# Side-chain swaps in a minibinder against a DUF4258 protein

The target is a bacterial DUF4258 domain-containing protein.

Target sequence: MSKNDPFFEILTLLNCTICVTVTYWEIITQIKHPIMKGQEKLVQETLSKPDEIRRSRSDPNVYLFYQFQRPKRWLCAIIRKLNGDGFLITTYPTDAIKEGEILWQK

Starting binder sequence: MTVKEMVKALLKEFRKKAKELLQEYGEEDAIEPIEVLQMSILMRLYNFTMRKGESEENAFKVLKVVYNEMKKIEKEVKEEYRAQ

Backbone model:
Amino acid sequence: MSKNDPFFEILTLLNCTICVTVTYWEIITQIKHPIMKGQEKLVQETLSKPDEIRRSRSDPNVYLFYQFQRPKRWLCAIIRKLNGDGFLITTYPTDAIKEGEILWQK
Amino acid sequence: MTVKEMVKALLKEFRKKAKELLQEYGEEDAIEPIEVLQMSILMRLYNFTMRKGESEENAFKVLKVVYNEMKKIEKEVKEEYRAQ
Repeated sequence: MSKNDPFFEILTLLNCTICVTVTYWEIITQIKHPIMKGQEKLVQETLSKPDEIRRSRSDPNVYLFYQFQRPKRWLCAIIRKLNGDGFLITTYPTDAIKEGEILWQK
Repeated sequence: MTVKEMVKALLKEFRKKAKELLQEYGEEDAIEPIEVLQMSILMRLYNFTMRKGESEENAFKVLKVVYNEMKKIEKEVKEEYRAQ
């Protein structure tokens, strides 16, 4: 099993492409956020067709993508975007969109 | 440097930086930068452990232990923040 093999690639609404490796996805799903196991298509939809994008108040290169699922349930995908390059930091479900600067709304 | 020594160093770094993030941004605004910090630490530890020749299974066991410790530290520093 190759640790650095790409698991998926997706072009985000911010016009950067995210490549997630098998190992990185396993760290997210086996360690930090097990509920995300098997949800890679949902993450890809959140990145390409979000309902809302907010900028981090603590890091201007960090963006929070939100997709509505149901009342008190959003999917959040957090990326870092630098010079056209995109990187998935983490992803998890949440009951509320974090307050902050709205960059985009559906 | 051993895996045990690296773990100790990374947990010390996490405590220090998590405290700084809470002081600078407050509890709500520190949520995503703490998530970023946790992922950074886990990825660095994974790479270090694999370079030392550990199996992927053992590397993930180490990561799980360290993540649980980071969750404990996060709780502690949040409690300290709330108490000031």

All structures and binding outcomes here are computer predictions, not measurements.

## Design 1: Tyr25Met and Glu32Ala

With Tyr25Met and Glu32Ala in the binder, predicted affinity is neither gained nor lost, so the starting sequence remains the incumbent, the best design so far. Methionine rests against target Ser58 as tyrosine did. Alanine gives up glutamate's hydrogen bond to target Ser56, packing against Leu64 and salt bridge to Lys98, but a new backbone hydrogen bond to target Glu99 may compensate.

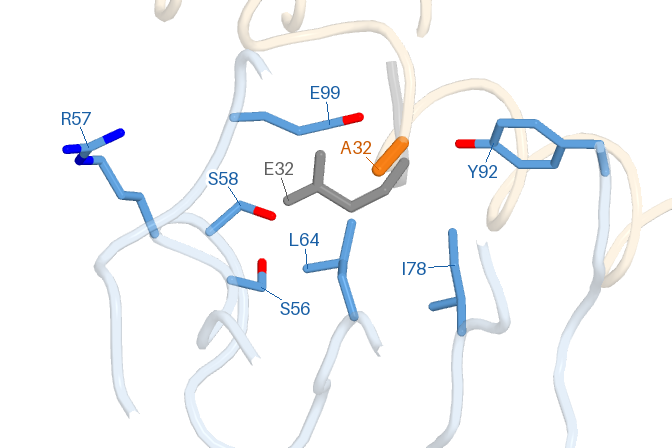
Binder Glu32Ala, old side chain gray and new orange, with target residues including Ser56, Leu64 and Glu99 in blue. In every panel, a dashed line is a polar contact in that particular model; a bond that most other predictions lack is treated as absent in the text.

## Design 2: Lys64Glu

The Lys64Glu variant is predicted to associate about as readily as the incumbent, which stays. Lysine, on binder helix 3, lies against target Ile31, whereas glutamate only grazes it. Neither that packing nor the positive charge appears essential.

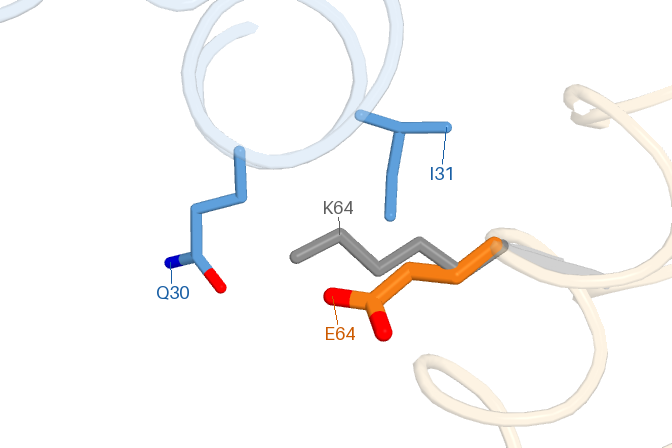
Binder Lys64Glu beside target Gln30 and Ile31.

## Design 3: Leu63Phe

Against the incumbent, Leu63Phe is predicted to make a poorer binder. Leucine on helix 3 spans target Ile27 and Ile31, while phenylalanine keeps only Ile31. Although contacts form elsewhere, the flat ring probably fits this aliphatic patch less well than a branched side chain.

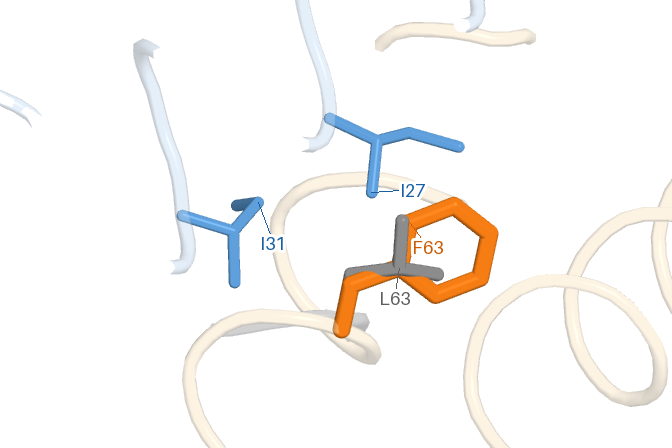
Binder Leu63Phe with target Ile27 and Ile31.

## Design 4: Asn58Glu

Asn58Glu in the binder is expected to leave affinity intact, and the incumbent stands. Neither side chain at this helix 3 position makes lasting contact with the target, which probably explains why the added charge is tolerated.

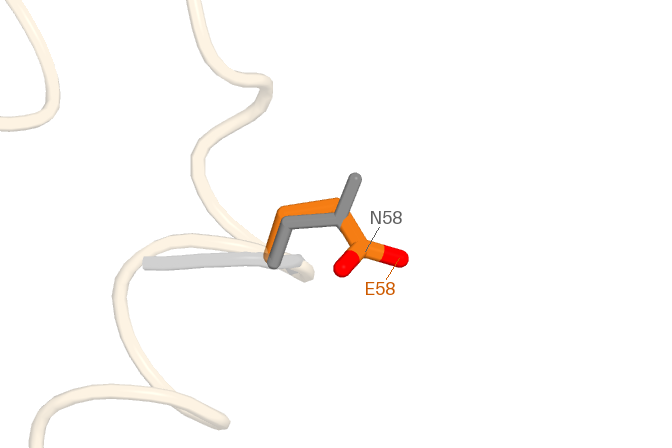
Binder Asn58Glu, with no target residue near enough to draw.

## Design 5: Met50Asp and Phe60Ile

Met50Asp and Phe60Ile leave the binder's modelled hold looser than the incumbent's. Phenylalanine on helix 3 covers target Glu26, Ile27, Gln30 and Ile31; the smaller isoleucine merely brushes Gln30 and Ile31. On helix 2, aspartate loses methionine's marginal contact with target Lys3. The missing ring is the likelier cause, but the swaps are not tested separately.

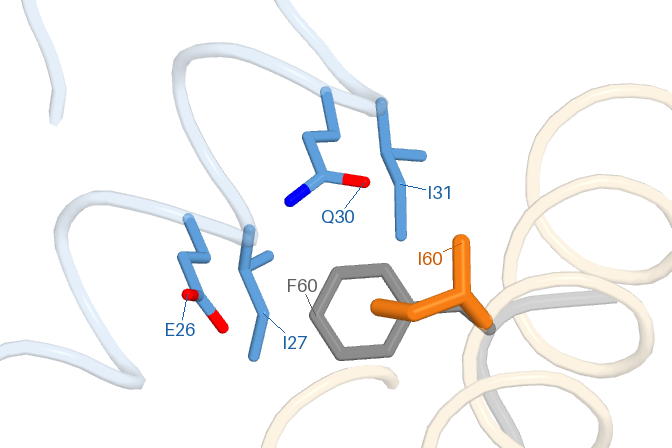
Binder Phe60Ile with target Glu26, Ile27, Gln30 and Ile31.

## Design 6: Glu56Phe

Glu56Phe is predicted to enhance affinity, and this design becomes the incumbent. Glutamate on binder helix 3 sits close to the like-charged target Glu26. Phenylalanine is neutral and packs against target Met1, so relieved repulsion and added nonpolar contact may both contribute. Farther away, binder Asp29, Ile31 and Glu32 gain contacts with target Gly100, Glu99 and Val62, respectively.

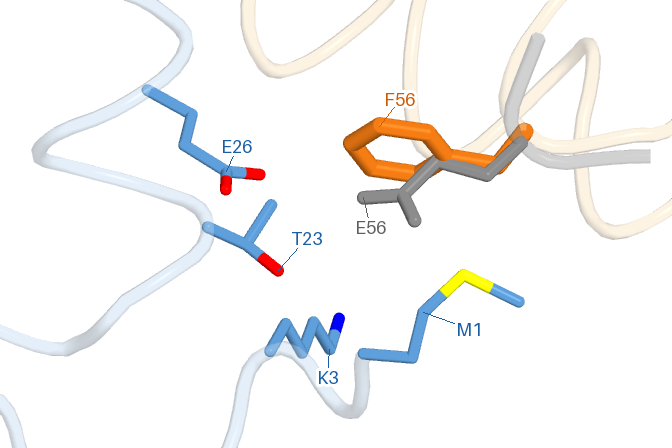
Binder Glu56Phe with target Met1, Lys3, Thr23 and Glu26.

## Design 7: Ile31Met and Glu32Asp

As a result of Ile31Met and Glu32Asp on binder helix 2, predicted affinity falls. Methionine trades isoleucine's packing against target Glu99 for a glancing contact with Lys98. Aspartate keeps the hydrogen bond to target Ser56 and pairs with Lys98 but, being a carbon shorter, no longer reaches Val62, Leu64 or Ile78. Binder Glu35 also loses target His33 and Tyr92. Either swap could be responsible.

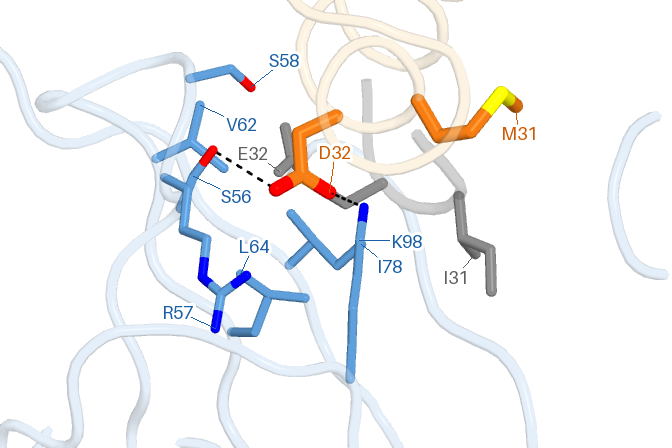
Binder Glu32Asp and Ile31Met with target residues including Ser56, Val62, Leu64, Ile78 and Lys98.

## Design 8: Asp29Gly

The Asp29Gly variant is computed to bind about as readily as the incumbent and is not adopted. Glycine on helix 2 gives up a salt bridge to target Arg57 and a hydrogen bond to the backbone of target Gly100, while binder Tyr25 gains packing against Arg57. Such polar bonds compete with water and may be worth little here.

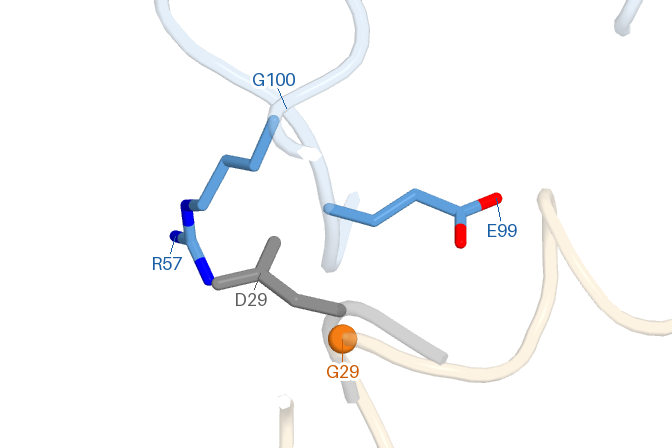
Binder Asp29Gly with target Arg57, Glu99 and Gly100.

## Design 9: Pro33Gln

Pro33Gln is predicted to give a weaker binder than the incumbent. Proline on helix 2 rests against target Ser58; glutamine adds hydrogen bonds to that serine and reaches Asp59. However, binder Ile31 loses its packing against target Glu99, and binder Glu32 loses target Ile78. The rigid proline may help position its neighbours.

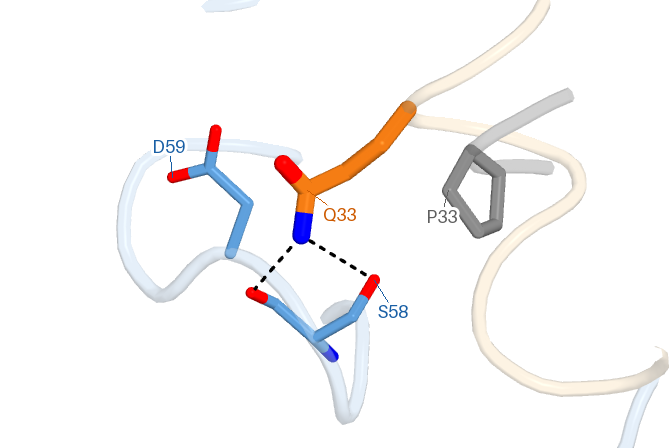
Binder Pro33Gln with target Ser58 and Asp59.

## Design 10: Glu32Arg and Phe56Ser

Glu32Arg and Phe56Ser in the binder are expected to lower affinity sharply. Arginine forms a salt bridge with target Glu99 but loses Ser56, Leu64 and Ile78, and serine gives up phenylalanine's contact with target Met1. Binder Asp29 also parts from target Arg57. With separate regions disturbed, neither swap can take all the blame.

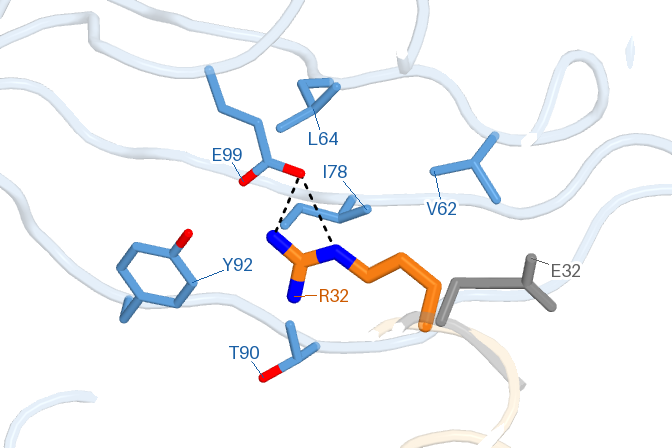
Binder Glu32Arg, with the old binder overlaid on the new pose, near target Val62, Leu64, Ile78 and Glu99.

## Design 11: Gln38Met and Leu42Ala

Gln38Met and Leu42Ala leave the predicted hold far looser than the incumbent's. In the middle of binder helix 2, glutamine hydrogen-bonds to target Lys32 and leucine nestles against target Ile27 and Ile31. Neither replacement maintains contact. Losing polar and hydrophobic interactions together plausibly explains the large drop, though their shares are unknown.

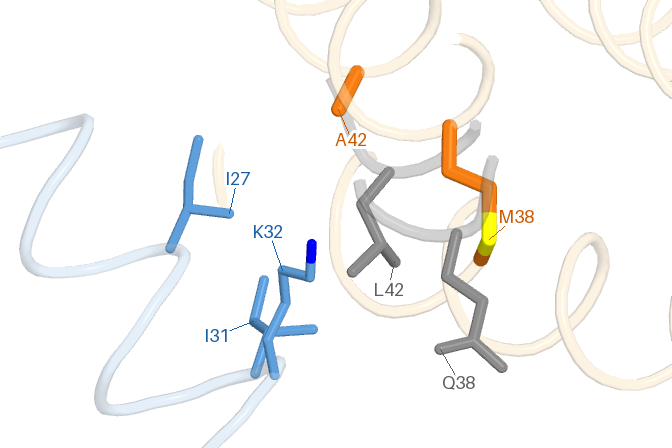
Binder Leu42Ala and Gln38Met with target Ile27, Ile31 and Lys32.

## Design 12: Asn47Glu

Compared with the incumbent, Asn47Glu is predicted to preserve affinity, and it is not carried forward. Asparagine on helix 2 hydrogen-bonds to target Lys3, whereas glutamate finds no stable partner despite its complementary charge. That lysine lies near the chain's end and may be too mobile to anchor the binder.

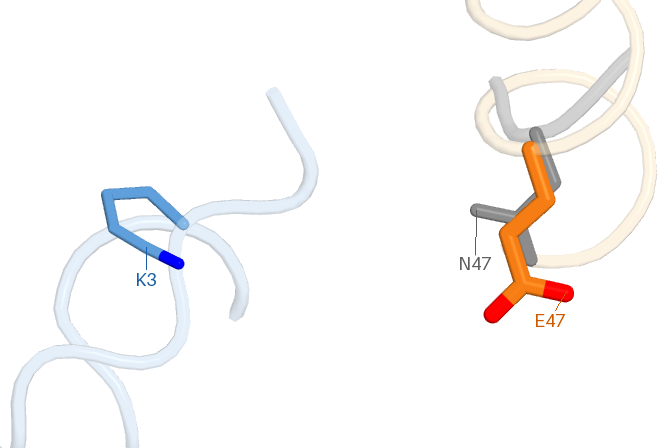
Binder Asn47Glu beside target Lys3.

## Design 13: Asp29Gly and Tyr67Asn

As a result of Asp29Gly and Tyr67Asn, predicted affinity is gained, and both swaps enter the incumbent. Glycine again gives up the bonds to target Arg57 and Gly100. On helix 3, tyrosine lies against target Ile31 and Lys32 and hydrogen-bonds to the Lys32 backbone; asparagine keeps the Ile31 packing and bonds to that residue's backbone instead. Binder Met39 also exchanges target Ile28 for Thr90.

Because Asp29Gly alone makes little difference, the gain points to Tyr67Asn, by itself or in concert with glycine. A compact amide may sit more comfortably at the end of the target's helix.

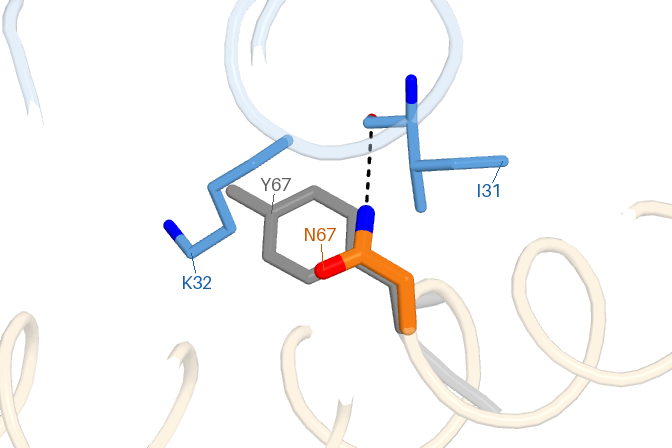
Binder Tyr67Asn with target Ile31 and Lys32.

## Design 14: Glu28Asp and Asn67Gln

The variant with Glu28Asp and Asn67Gln is predicted to associate about as readily as the incumbent, which is retained. Either acid on helix 2 lies against target Lys98. Glutamine loses the hydrogen bond to the target Ile31 backbone but packs against both Ile31 and Lys32, so that particular bond seems dispensable.

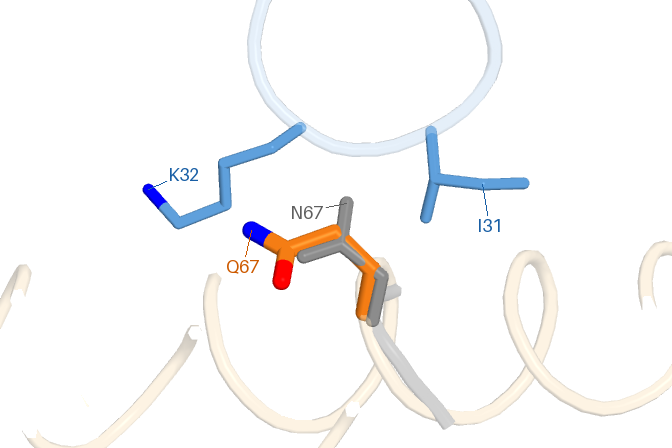
Binder Asn67Gln with target Ile31 and Lys32.

## Design 15: Glu32Tyr and Phe60Asp

Against the incumbent, Glu32Tyr and Phe60Asp are predicted to make a far poorer binder. Tyrosine keeps much of glutamate's packing and adds a hydrogen bond to target Ser58, but loses Ile78 and the backbone bond to Glu99. Aspartate only skims target Gln30 and Ile31, abandoning phenylanine's broad contact. As in design 5, suspicion falls on binder position 60, although the swap is again not isolated.

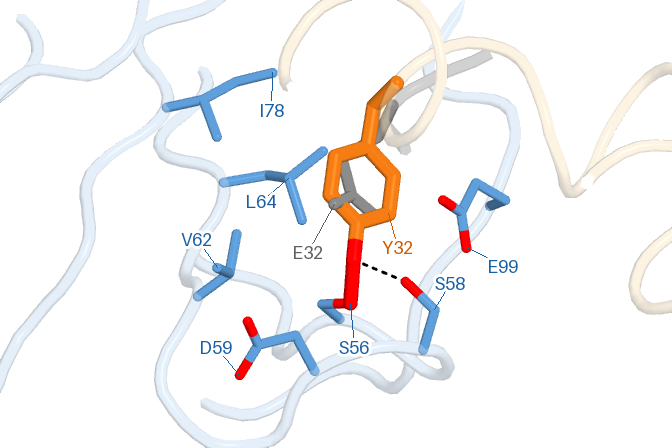
Binder Glu32Tyr with target residues including Ser56, Ser58, Val62, Leu64 and Glu99.

## Design 16: Arg51Lys

Arg51Lys in the binder is expected to leave affinity essentially unchanged, so the incumbent stays. The swap conserves the positive charge on helix 2, and neither side chain engages the target consistently.

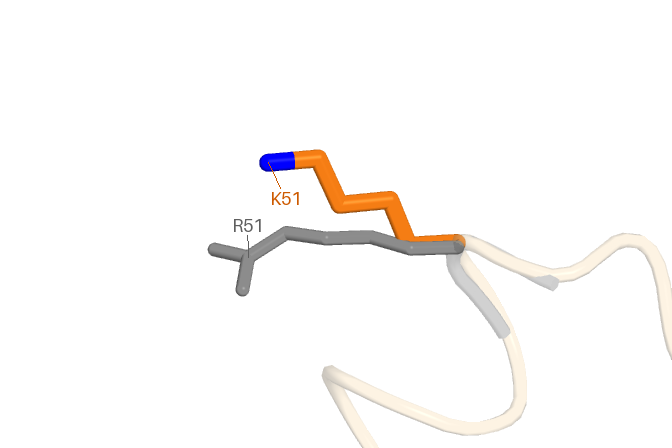
Binder Arg51Lys, with no target residue near enough to draw.

## Design 17: Val36Ala

Val36Ala leaves the modelled hold about as it was and is not adopted. Valine on helix 2 packs against target Ile89, which alanine scarcely reaches. Binder Met39 shifts from target Ile89 and Thr90 to Ile28, while binder Glu32 and Glu35 gain hydrogen bonds to target Ser58 and Thr90, respectively. These adjustments may offset the lost packing.

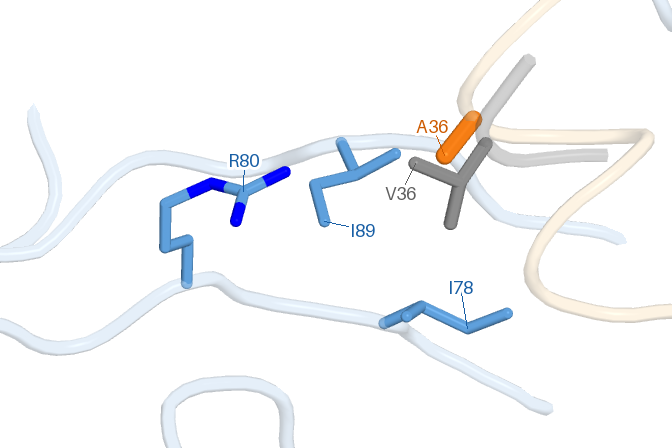
Binder Val36Ala with target Ile78, Arg80 and Ile89.

## Asp29Gly, Glu56Phe and Tyr67Asn together

Design 13, which carries these three swaps, is the best overall. It is predicted to bind far better than the starting sequence, and its interface is modelled with confidence.

Final binder sequence: MTVKEMVKALLKEFRKKAKELLQEYGEEGAIEPIEVLQMSILMRLYNFTMRKGESFENAFKVLKVVNNEMKKIEKEVKEEYRAQ

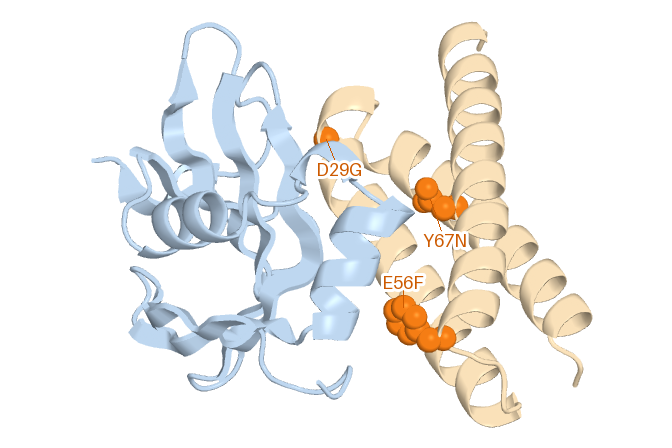
The final complex, target pale blue and binder pale orange, with the Asp29Gly, Glu56Phe and Tyr67Asn sites as orange spheres.

## What this target wants from a binder

The predictions favor hydrophobic cover over target Ile27 and Ile31, supplied by leucines at binder positions 42 and 63 and phenylalanine at 60. Binder Met39, Met43 and Tyr46 extend this surface around target Thr23, Tyr24 and Ile27, though they are never varied. At its edge, binder Gln38 and Glu35 offer polar partners to target Lys32. Phenylalanine is preferred to an acid at binder position 56, near target Glu26, and an amide, asparagine or glutamine, suits binder position 67 in designs carrying Gly29.

Early in binder helix 2, the predictions favor keeping Pro33 and Ile31. Binder Glu32 reaches both target Ser56 and the nonpolar Val62, Leu64 and Ile78, although its own importance is uncertain because a design with alanine there holds level. Binder positions 29, 36, 47, 51, 58 and 64 tolerate the single swaps tried.

The predictions argue against phenylalanine at binder position 63 and glutamine at 33. On the evidence of paired swaps, they also discourage shrinking or charging binder Phe60, and removing Gln38 and Leu42 together.